Biochemist: The target is a nuclear transport factor 2 family protein from Bacteroidota: MTKTEIAKAFSNGEFELTFQYLADNVLWTVVGENYFDCKKAVMNNCEQVSSYFKSVTTNFKMTNMIADNNLVAVCGTAEFIRDDKKANFVSACDVYEFNGNNKLQTITSYCIQEKNRISE

The starting binder is a nanobody: QVQLVESGGGLVQPRGSLRLSCAASGFTLSQYGMSWYRQAPGKEREMVSTILASFGLTNYSDSVKGRFTISRDNAKNTVYLHMNSLKPEDTAVYYCNAFANSDIPWGQGTQVTVSS

Computed backbone of the complex, before any changes:
Amino acid sequence: MTKTEIAKAFSNGEFELTFQYLADNVLWTVVGENYFDCKKAVMNNCEQVSSYFKSVTTNFKMTNMIADNNLVAVCGTAEFIRDDKKANFVSACDVYEFNGNNKLQTITSYCIQEKNRISE
Amino acid sequence: QVQLVESGGGLVQPRGSLRLSCAASGFTLSQYGMSWYRQAPGKEREMVSTILASFGLTNYSDSVKGRFTISRDNAKNTVYLHMNSLKPEDTAVYYCNAFANSDIPWGQGTQVTVSS
């Protein structure tokens, strides 16, 4: 897979396609929330997130992708629906840095969850 | 030493409220999606609520949806379950543990009893 294919797959929650491309010492930072240090920790979080995606209807939309050299940025939204009602909505930008061996070295996720929606 | 300690249970009247706490030690709670489970006498342990490690996403079983709220405080290494509108069928021992594949041992649980 190319760098942009790996990044898009990861951002779309197709994590299993990307596991062979994770560096052993990969760092996934979810800015303002937490981080996952090393391949095992990243894969464990991917498994938890995948289980959530299977429990609801998920609509991913990629709005932009920017690639330059060893960096890829993927921007988009995810809408999560349970029982025909919106369960959650996230706007995200994920920034991927590849190392000299074409492995994912860092993943930085900027996630904005829609809160306190009052609209009918 | 990895440990989970549940607390906050007790005897409560129907339609009452309780807040359960799950304190983690020996590991960093924020790296795990966490769930509350319950086990009533003669029944299998069942998941009642989940909070993911990232994205702030939560889920609830149909039996508790709208009545229970899961939250976490990563600075205190603690997960909470705020239970409202309690019913006799909510009577159970409540446990916390990781949502998916982990080696985290179960705690002793905390008993919630809703009088009939």

Which site are we discussing?

Structural biologist: It spans helical target residues from K40 to S55, strand residues including V30, E33 to F36, R82, C111 and Q113, and loop residue D83. All structures and outcomes here are computed, not measured. Numbering runs sequentially along each chain, without an antibody scheme.

Biochemist: The first step is A100L, in the binder's CDR3. What does the alanine touch?

Structural biologist: The starting design has no reliable placement, so its contacts are unknown. The edit is predicted to leave binding about the same, and the placement stays uncertain. We keep the start as the running best.

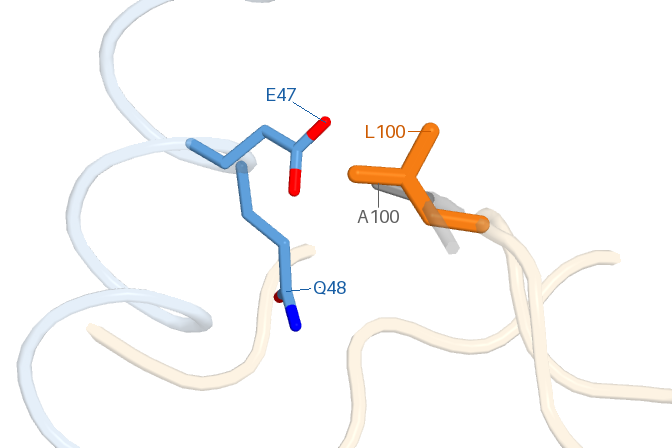
A100L near target E47 and Q48, with the old side chain gray, the new one orange and target residues blue. Here and below, any dashes link polar atoms that lie close in one sampled model; the text counts only contacts that most of the models share.

Biochemist: What about S54Y, in CDR2?

Structural biologist: The serine's partners are also unknown. Tyrosine is predicted to impair binding and is dropped. Its ring may be too bulky, but there is no dependable structure to check.

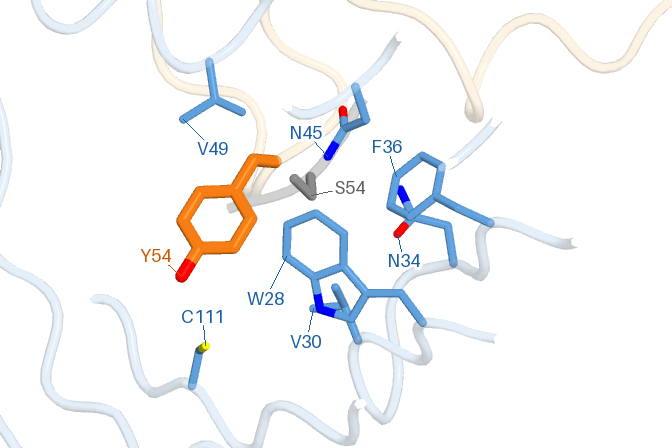
S54Y with target V30, F36 and V49.

Biochemist: Suppose Q31G in CDR1 comes with F55R in CDR2.

Structural biologist: Neither old residue has contacts we can trust. Together the edits are predicted to destabilize the complex, and both are discarded. The binder remains unplaced, and we cannot separate losing an amide from trading a ring for a charge.

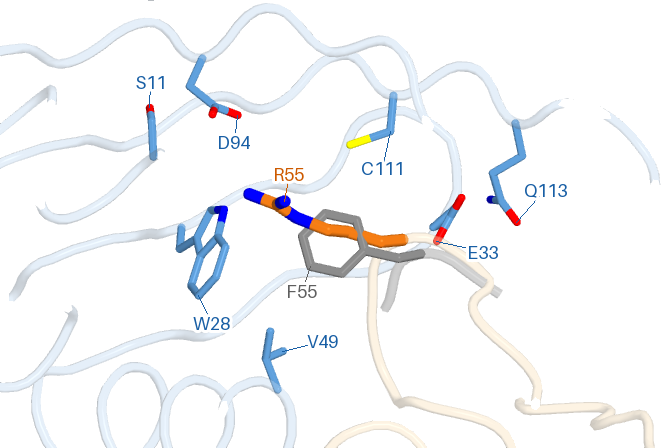
F55R with target W28, E33 and Q113.

Biochemist: How does S54I fare?

Structural biologist: Starting from the same unplaced serine, it is predicted to improve binding and becomes the running best. The binder now settles into a defined position, with I54 against target V30 and F36. A compact, branched hydrocarbon probably suits this hydrophobic patch better than a small hydroxyl or a large phenol.

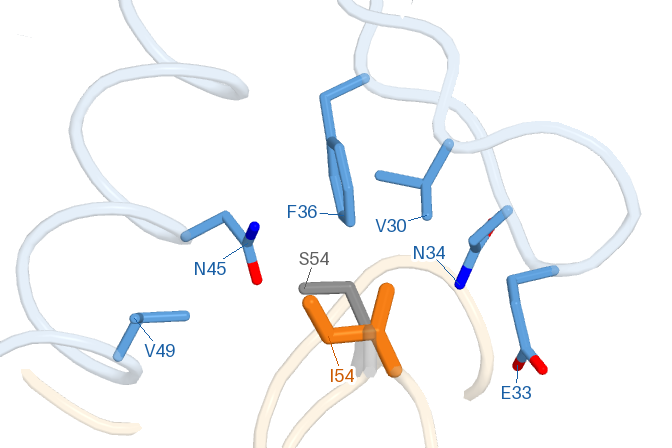
S54I with target V30, F36 and V49.

Biochemist: Next come Y32H in CDR1 and N101V in CDR3.

Structural biologist: Binder Y32 has no consistent partner, while N101 hydrogen-bonds to target E47. Predicted binding is essentially unchanged, so neither edit is kept. H32 grazes target Q48, V101 rests against target N44, and binder F99 loses touch with E47. The new contacts may simply offset those lost.

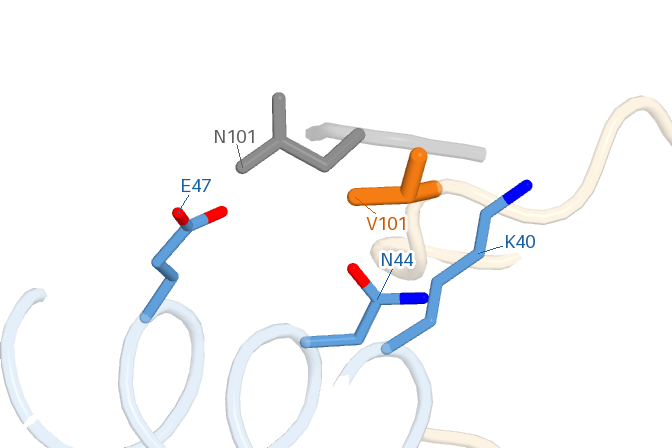
N101V with target K40, N44 and E47.

Biochemist: And A53T in CDR2, together with A100Y?

Structural biologist: Binder A53 lies against target F36 and hydrogen-bonds through its backbone to N34, while A100 only brushes target N44 and E47. The pair is predicted to make little difference, and the running best stands. T53 keeps the alanine's contacts and adds a hydrogen bond to target N45, Y100 meets target Q48, and binder Q31 gains contacts too. However, binder F55 loses its packing with target V30, E33 and Q113, which may cancel the gains.

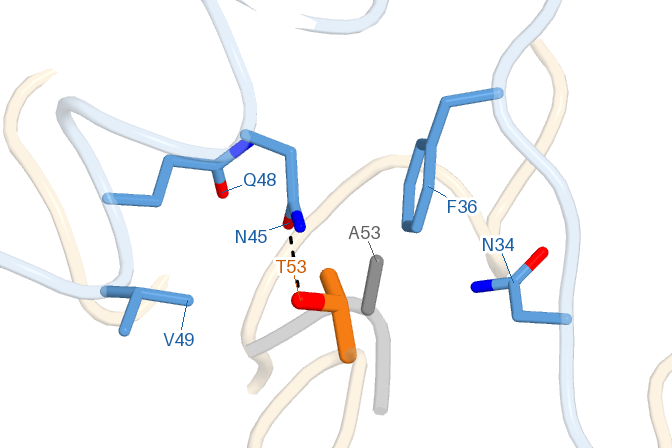
A53T with target N34, F36 and N45.

Biochemist: What happens with F55H?

Structural biologist: The phenylalanine nestles among target V30, E33, C111 and Q113, with a backbone hydrogen bond to E33. Histidine is predicted to diminish binding and is rejected. The binder no longer has a reliable placement, suggesting that a smaller, more polar ring covers this surface poorly.

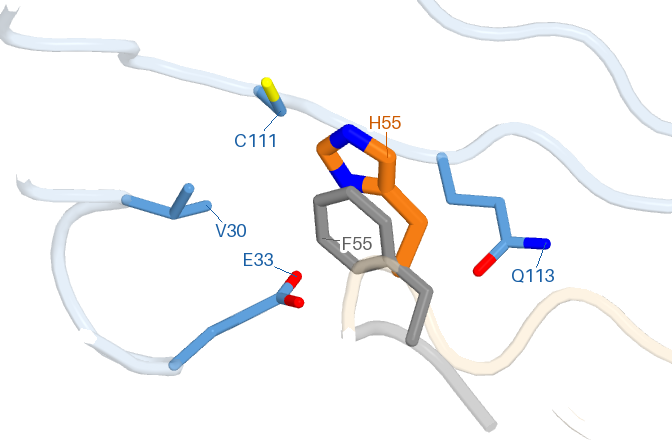
F55H with target V30, E33, C111 and Q113.

Biochemist: Take F55Y with T58S, also in CDR2.

Structural biologist: F55 has those same partners, and the backbone of binder T58 hydrogen-bonds to target R82. The predicted stability of the complex hardly moves, so we keep neither. Y55 retains the bond to target E33 and the contact with C111, while the backbone of S58 bonds to target Y52 instead. Binder I54 and L57 gain packing as A53 and F99 lose some. A six-membered ring seems acceptable at 55, at least in this pairing.

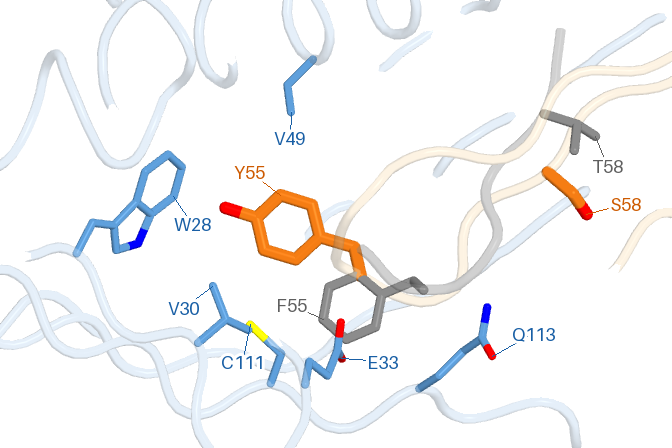
F55Y and T58S, with target V30, E33 and C111.

Biochemist: What does G33Q do in CDR1?

Structural biologist: The glycine's backbone hydrogen-bonds to target Q48. Adding a side chain is predicted to impair binding, so glycine stays. The pose becomes uncertain, perhaps because the backbone can no longer approach the helix so closely.

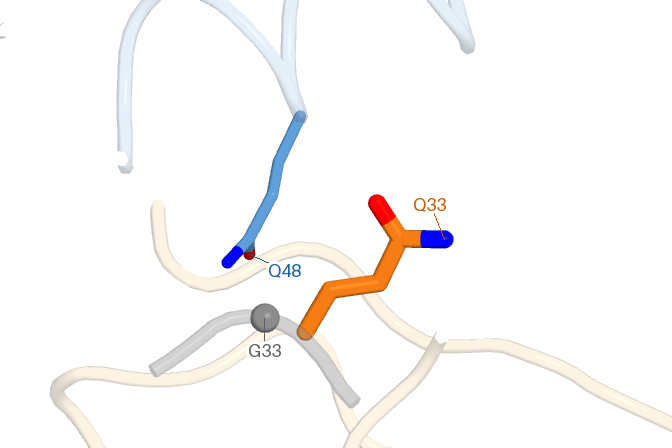
G33Q with target Q48.

Biochemist: How about L57S, in CDR2?

Structural biologist: The leucine leans on target Y52. Serine is predicted to destabilize the complex severely and is dropped. No dependable pose remains, and the likely cost is the loss of hydrophobic cover for that ring.

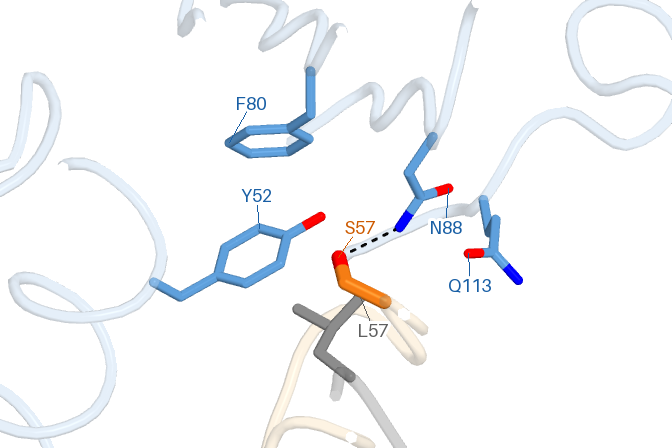
L57S with target Y52, F80 and N88.

Biochemist: And L57F?

Structural biologist: It replaces the same leucine beside target Y52. This edit is predicted to boost binding and joins S54I in the running best. F57 keeps Y52 and reaches target F80 and N88, so a broader nonpolar surface plausibly suits these aromatic neighbours. Elsewhere, binder I54 gains target V49, Q31 bonds to the backbone of target Y35, and framework K65 forms a salt bridge with target D83, though binder F55 and F99 lose some packing.

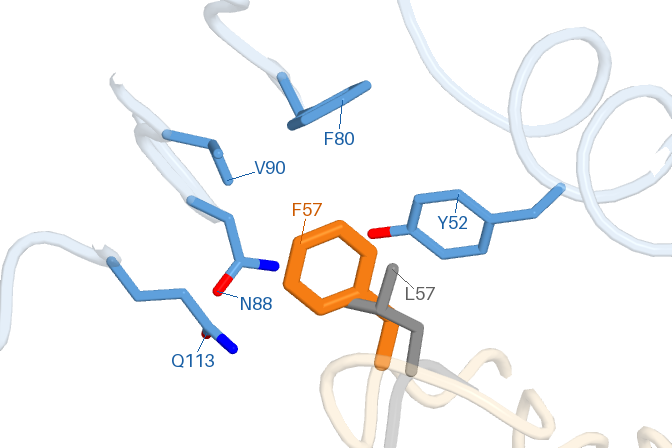
L57F with target Y52, F80 and N88.

Biochemist: What is the prediction for G33H?

Structural biologist: Binder G33 still makes its backbone bond to target Q48. Histidine is predicted to diminish binding sharply and is not kept. As with glutamine, the binder cannot be placed reliably. Both results suggest that the position needs glycine's small size or its backbone freedom.

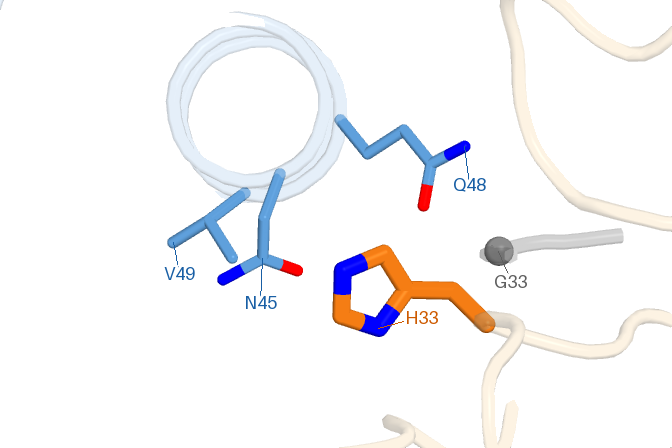
G33H with target N45, Q48 and V49.

Biochemist: Now consider A53L.

Structural biologist: The alanine touches target F36, with its backbone bonded to N34. Leucine is predicted to impair binding greatly, so alanine remains. The pose is again undefined. Threonine was accommodated in an earlier pair, but leucine's longer reach may force the loop away from the target.

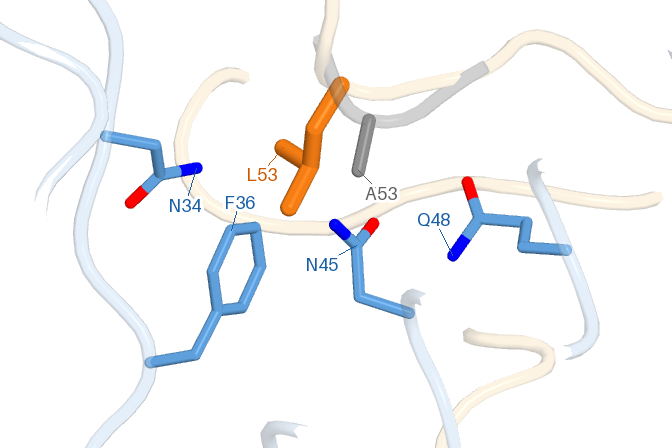
A53L with target N34, F36 and N45.

Biochemist: What about N59M in CDR2, plus A100P?

Structural biologist: Binder N59 hydrogen-bonds to target S55 and R82, and A100 just skims target Q48. The pair is predicted to stabilize the complex, and both are carried forward. M59 lies along target S51, Y52 and S55, while P100 meets target N44, E47 and Q48. The backbone of binder A53 also gains a bond to Q48, and binder F55 regains target V30. Closer packing along the helix may outweigh the lost hydrogen bonds, and proline may stiffen CDR3, but neither edit can be credited alone.

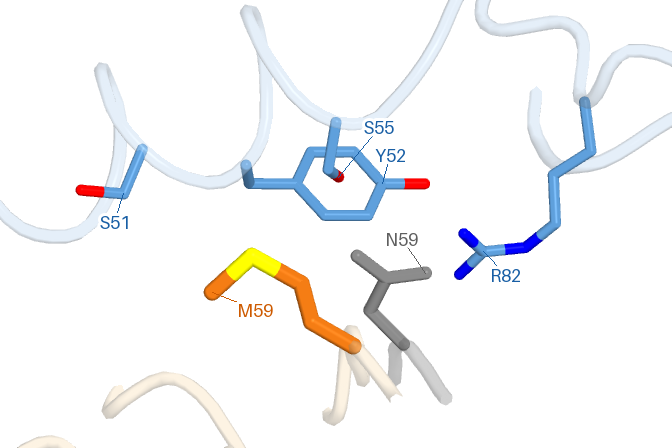
N59M with target S51, Y52, S55 and R82.

Biochemist: Then Y32L comes with F57L, which restores the original leucine.

Structural biologist: Binder Y32 makes only glancing contact with target Q48, whereas F57 touches target Y52, F80, N88 and Q113. The combination is predicted to improve binding and becomes the running best. L32 still only grazes Q48, and L57 retains just Y52. Binder Q31 now lies against target Y35 and bonds to its backbone, while binder F55 loses target Q113. These contacts don't explain the gain, and since phenylalanine was favored earlier, we cannot assume the reversal itself helps.

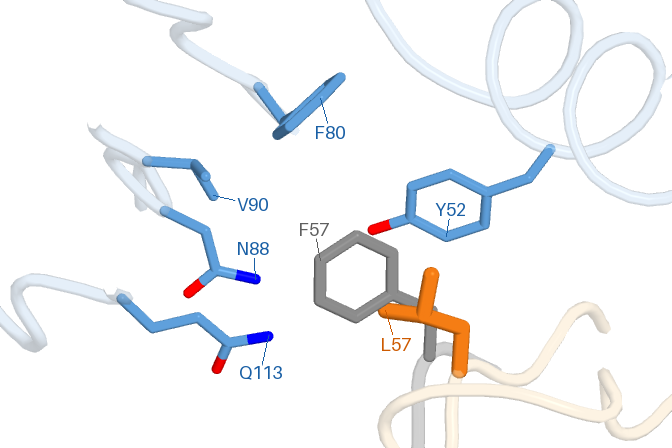
F57L with target Y52, F80, N88 and Q113.

Biochemist: What follows from S30R, in CDR1?

Structural biologist: The serine's backbone hydrogen-bonds to target N34. Arginine is predicted to boost binding, and we keep it. It preserves that bond and adds one to the backbone of target E33. Binder Q31 shifts from target Y35 to N34 and F36, and binder I54 trades target V30 for E33. The long side chain probably helps fasten CDR1 to the strand, although no salt bridge with E33 appears.

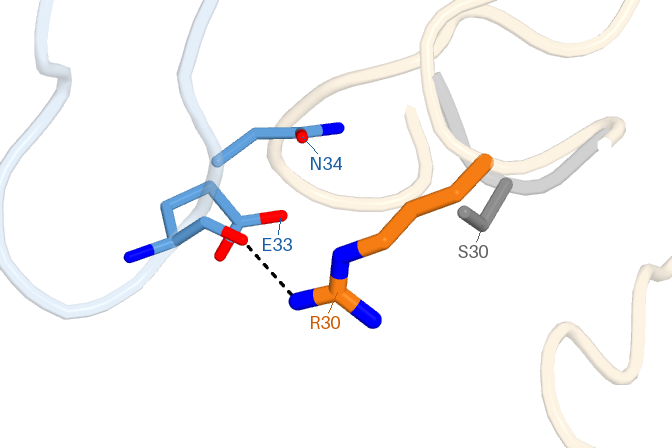
S30R with target E33 and N34.

Biochemist: And I54P?

Structural biologist: The isoleucine now sits against target E33, F36 and V49. Proline is predicted to destabilize the complex substantially and is rejected. It touches target N45 instead, and the backbone bonds from binder A53 to target N34 and from binder F55 to target E33 disappear. Proline likely both vacates the hydrophobic patch and distorts the loop.

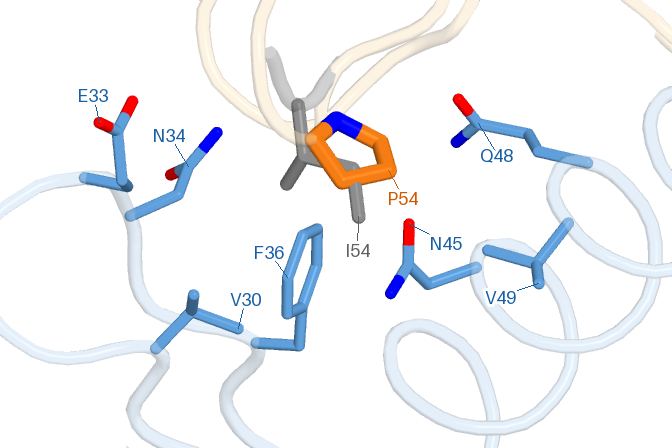
I54P with target E33, F36, N45 and V49.

Biochemist: What about L52F with A53V, side by side in CDR2?

Structural biologist: Binder L52 contacts target Q48, V49 and Y52, while A53 touches target F36 and makes backbone bonds to N34 and Q48. A large drop in binding is predicted, so neither edit is kept. F52 exchanges target V49 for S51. V53 touches N34 and F36 but lacks the backbone bonds, and binder Q31 and I54 both lose F36. Extra bulk may displace the loop, though either edit could be responsible.

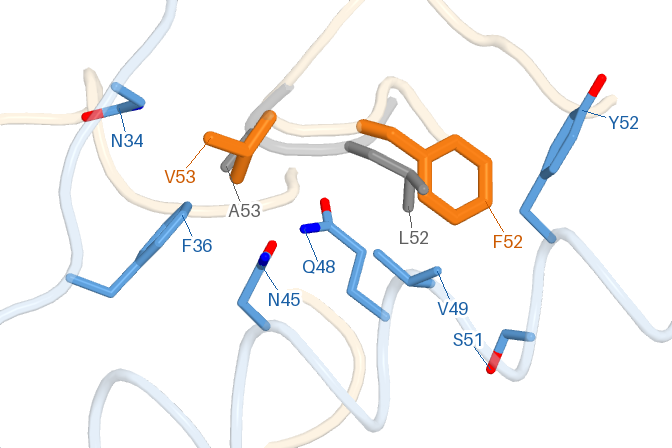
A53V and L52F with target N34, F36, Q48, V49 and Y52.

Biochemist: Which design comes out best overall?

Structural biologist: The one reached with S30R: QVQLVESGGGLVQPRGSLRLSCAASGFTLRQLGMSWYRQAPGKEREMVSTILAIFGLTMYSDSVKGRFTISRDNAKNTVYLHMNSLKPEDTAVYYCNAFPNSDIPWGQGTQVTVSS

It carries S30R, Y32L, S54I, N59M and A100P, with position 57 back at leucine. It is predicted to bind far better than the start, and its modelled interface is well defined.

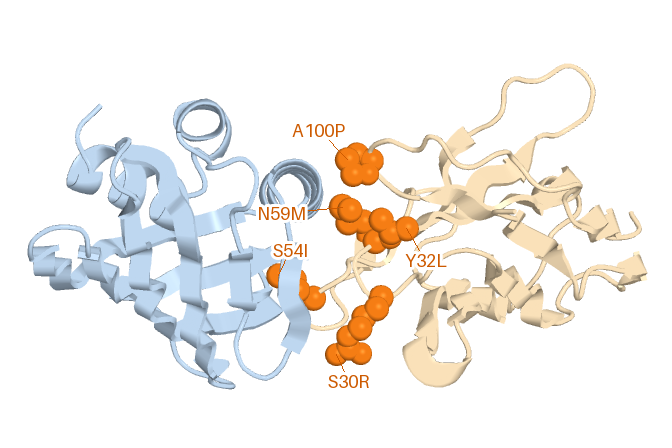
The whole final complex, with the target pale blue, the binder pale orange and side chains that differ from the start as orange spheres.

Biochemist: So what does this target want from a binder?

Structural biologist: The predictions favor a largely hydrophobic CDR2. That means isoleucine at 54 against target F36 and V49, phenylalanine or possibly tyrosine at 55 near target C111, and leucine or phenylalanine at 57 on target Y52. Binder L52 and M59 extend this cover along the helix.

They also favor close backbone hydrogen bonding, with glycine at 33 facing target Q48 and alanine at 53 facing target N34 and Q48. Arginine at 30 and glutamine at 31 add polar links to target E33 and N34. In CDR3, F99 lies against target Q48 and S51, and P100 and N101 meet target E47, though the evidence for those particular side chains is weaker.

The predictions argue against bulky side chains at binder position 33, leucine at 53, enlarging 52 and 53 together, tyrosine or proline at 54, histidine at 55 and serine at 57. Added hydrophobic surface appears to help where it fits without disturbing the backbone hydrogen bonds.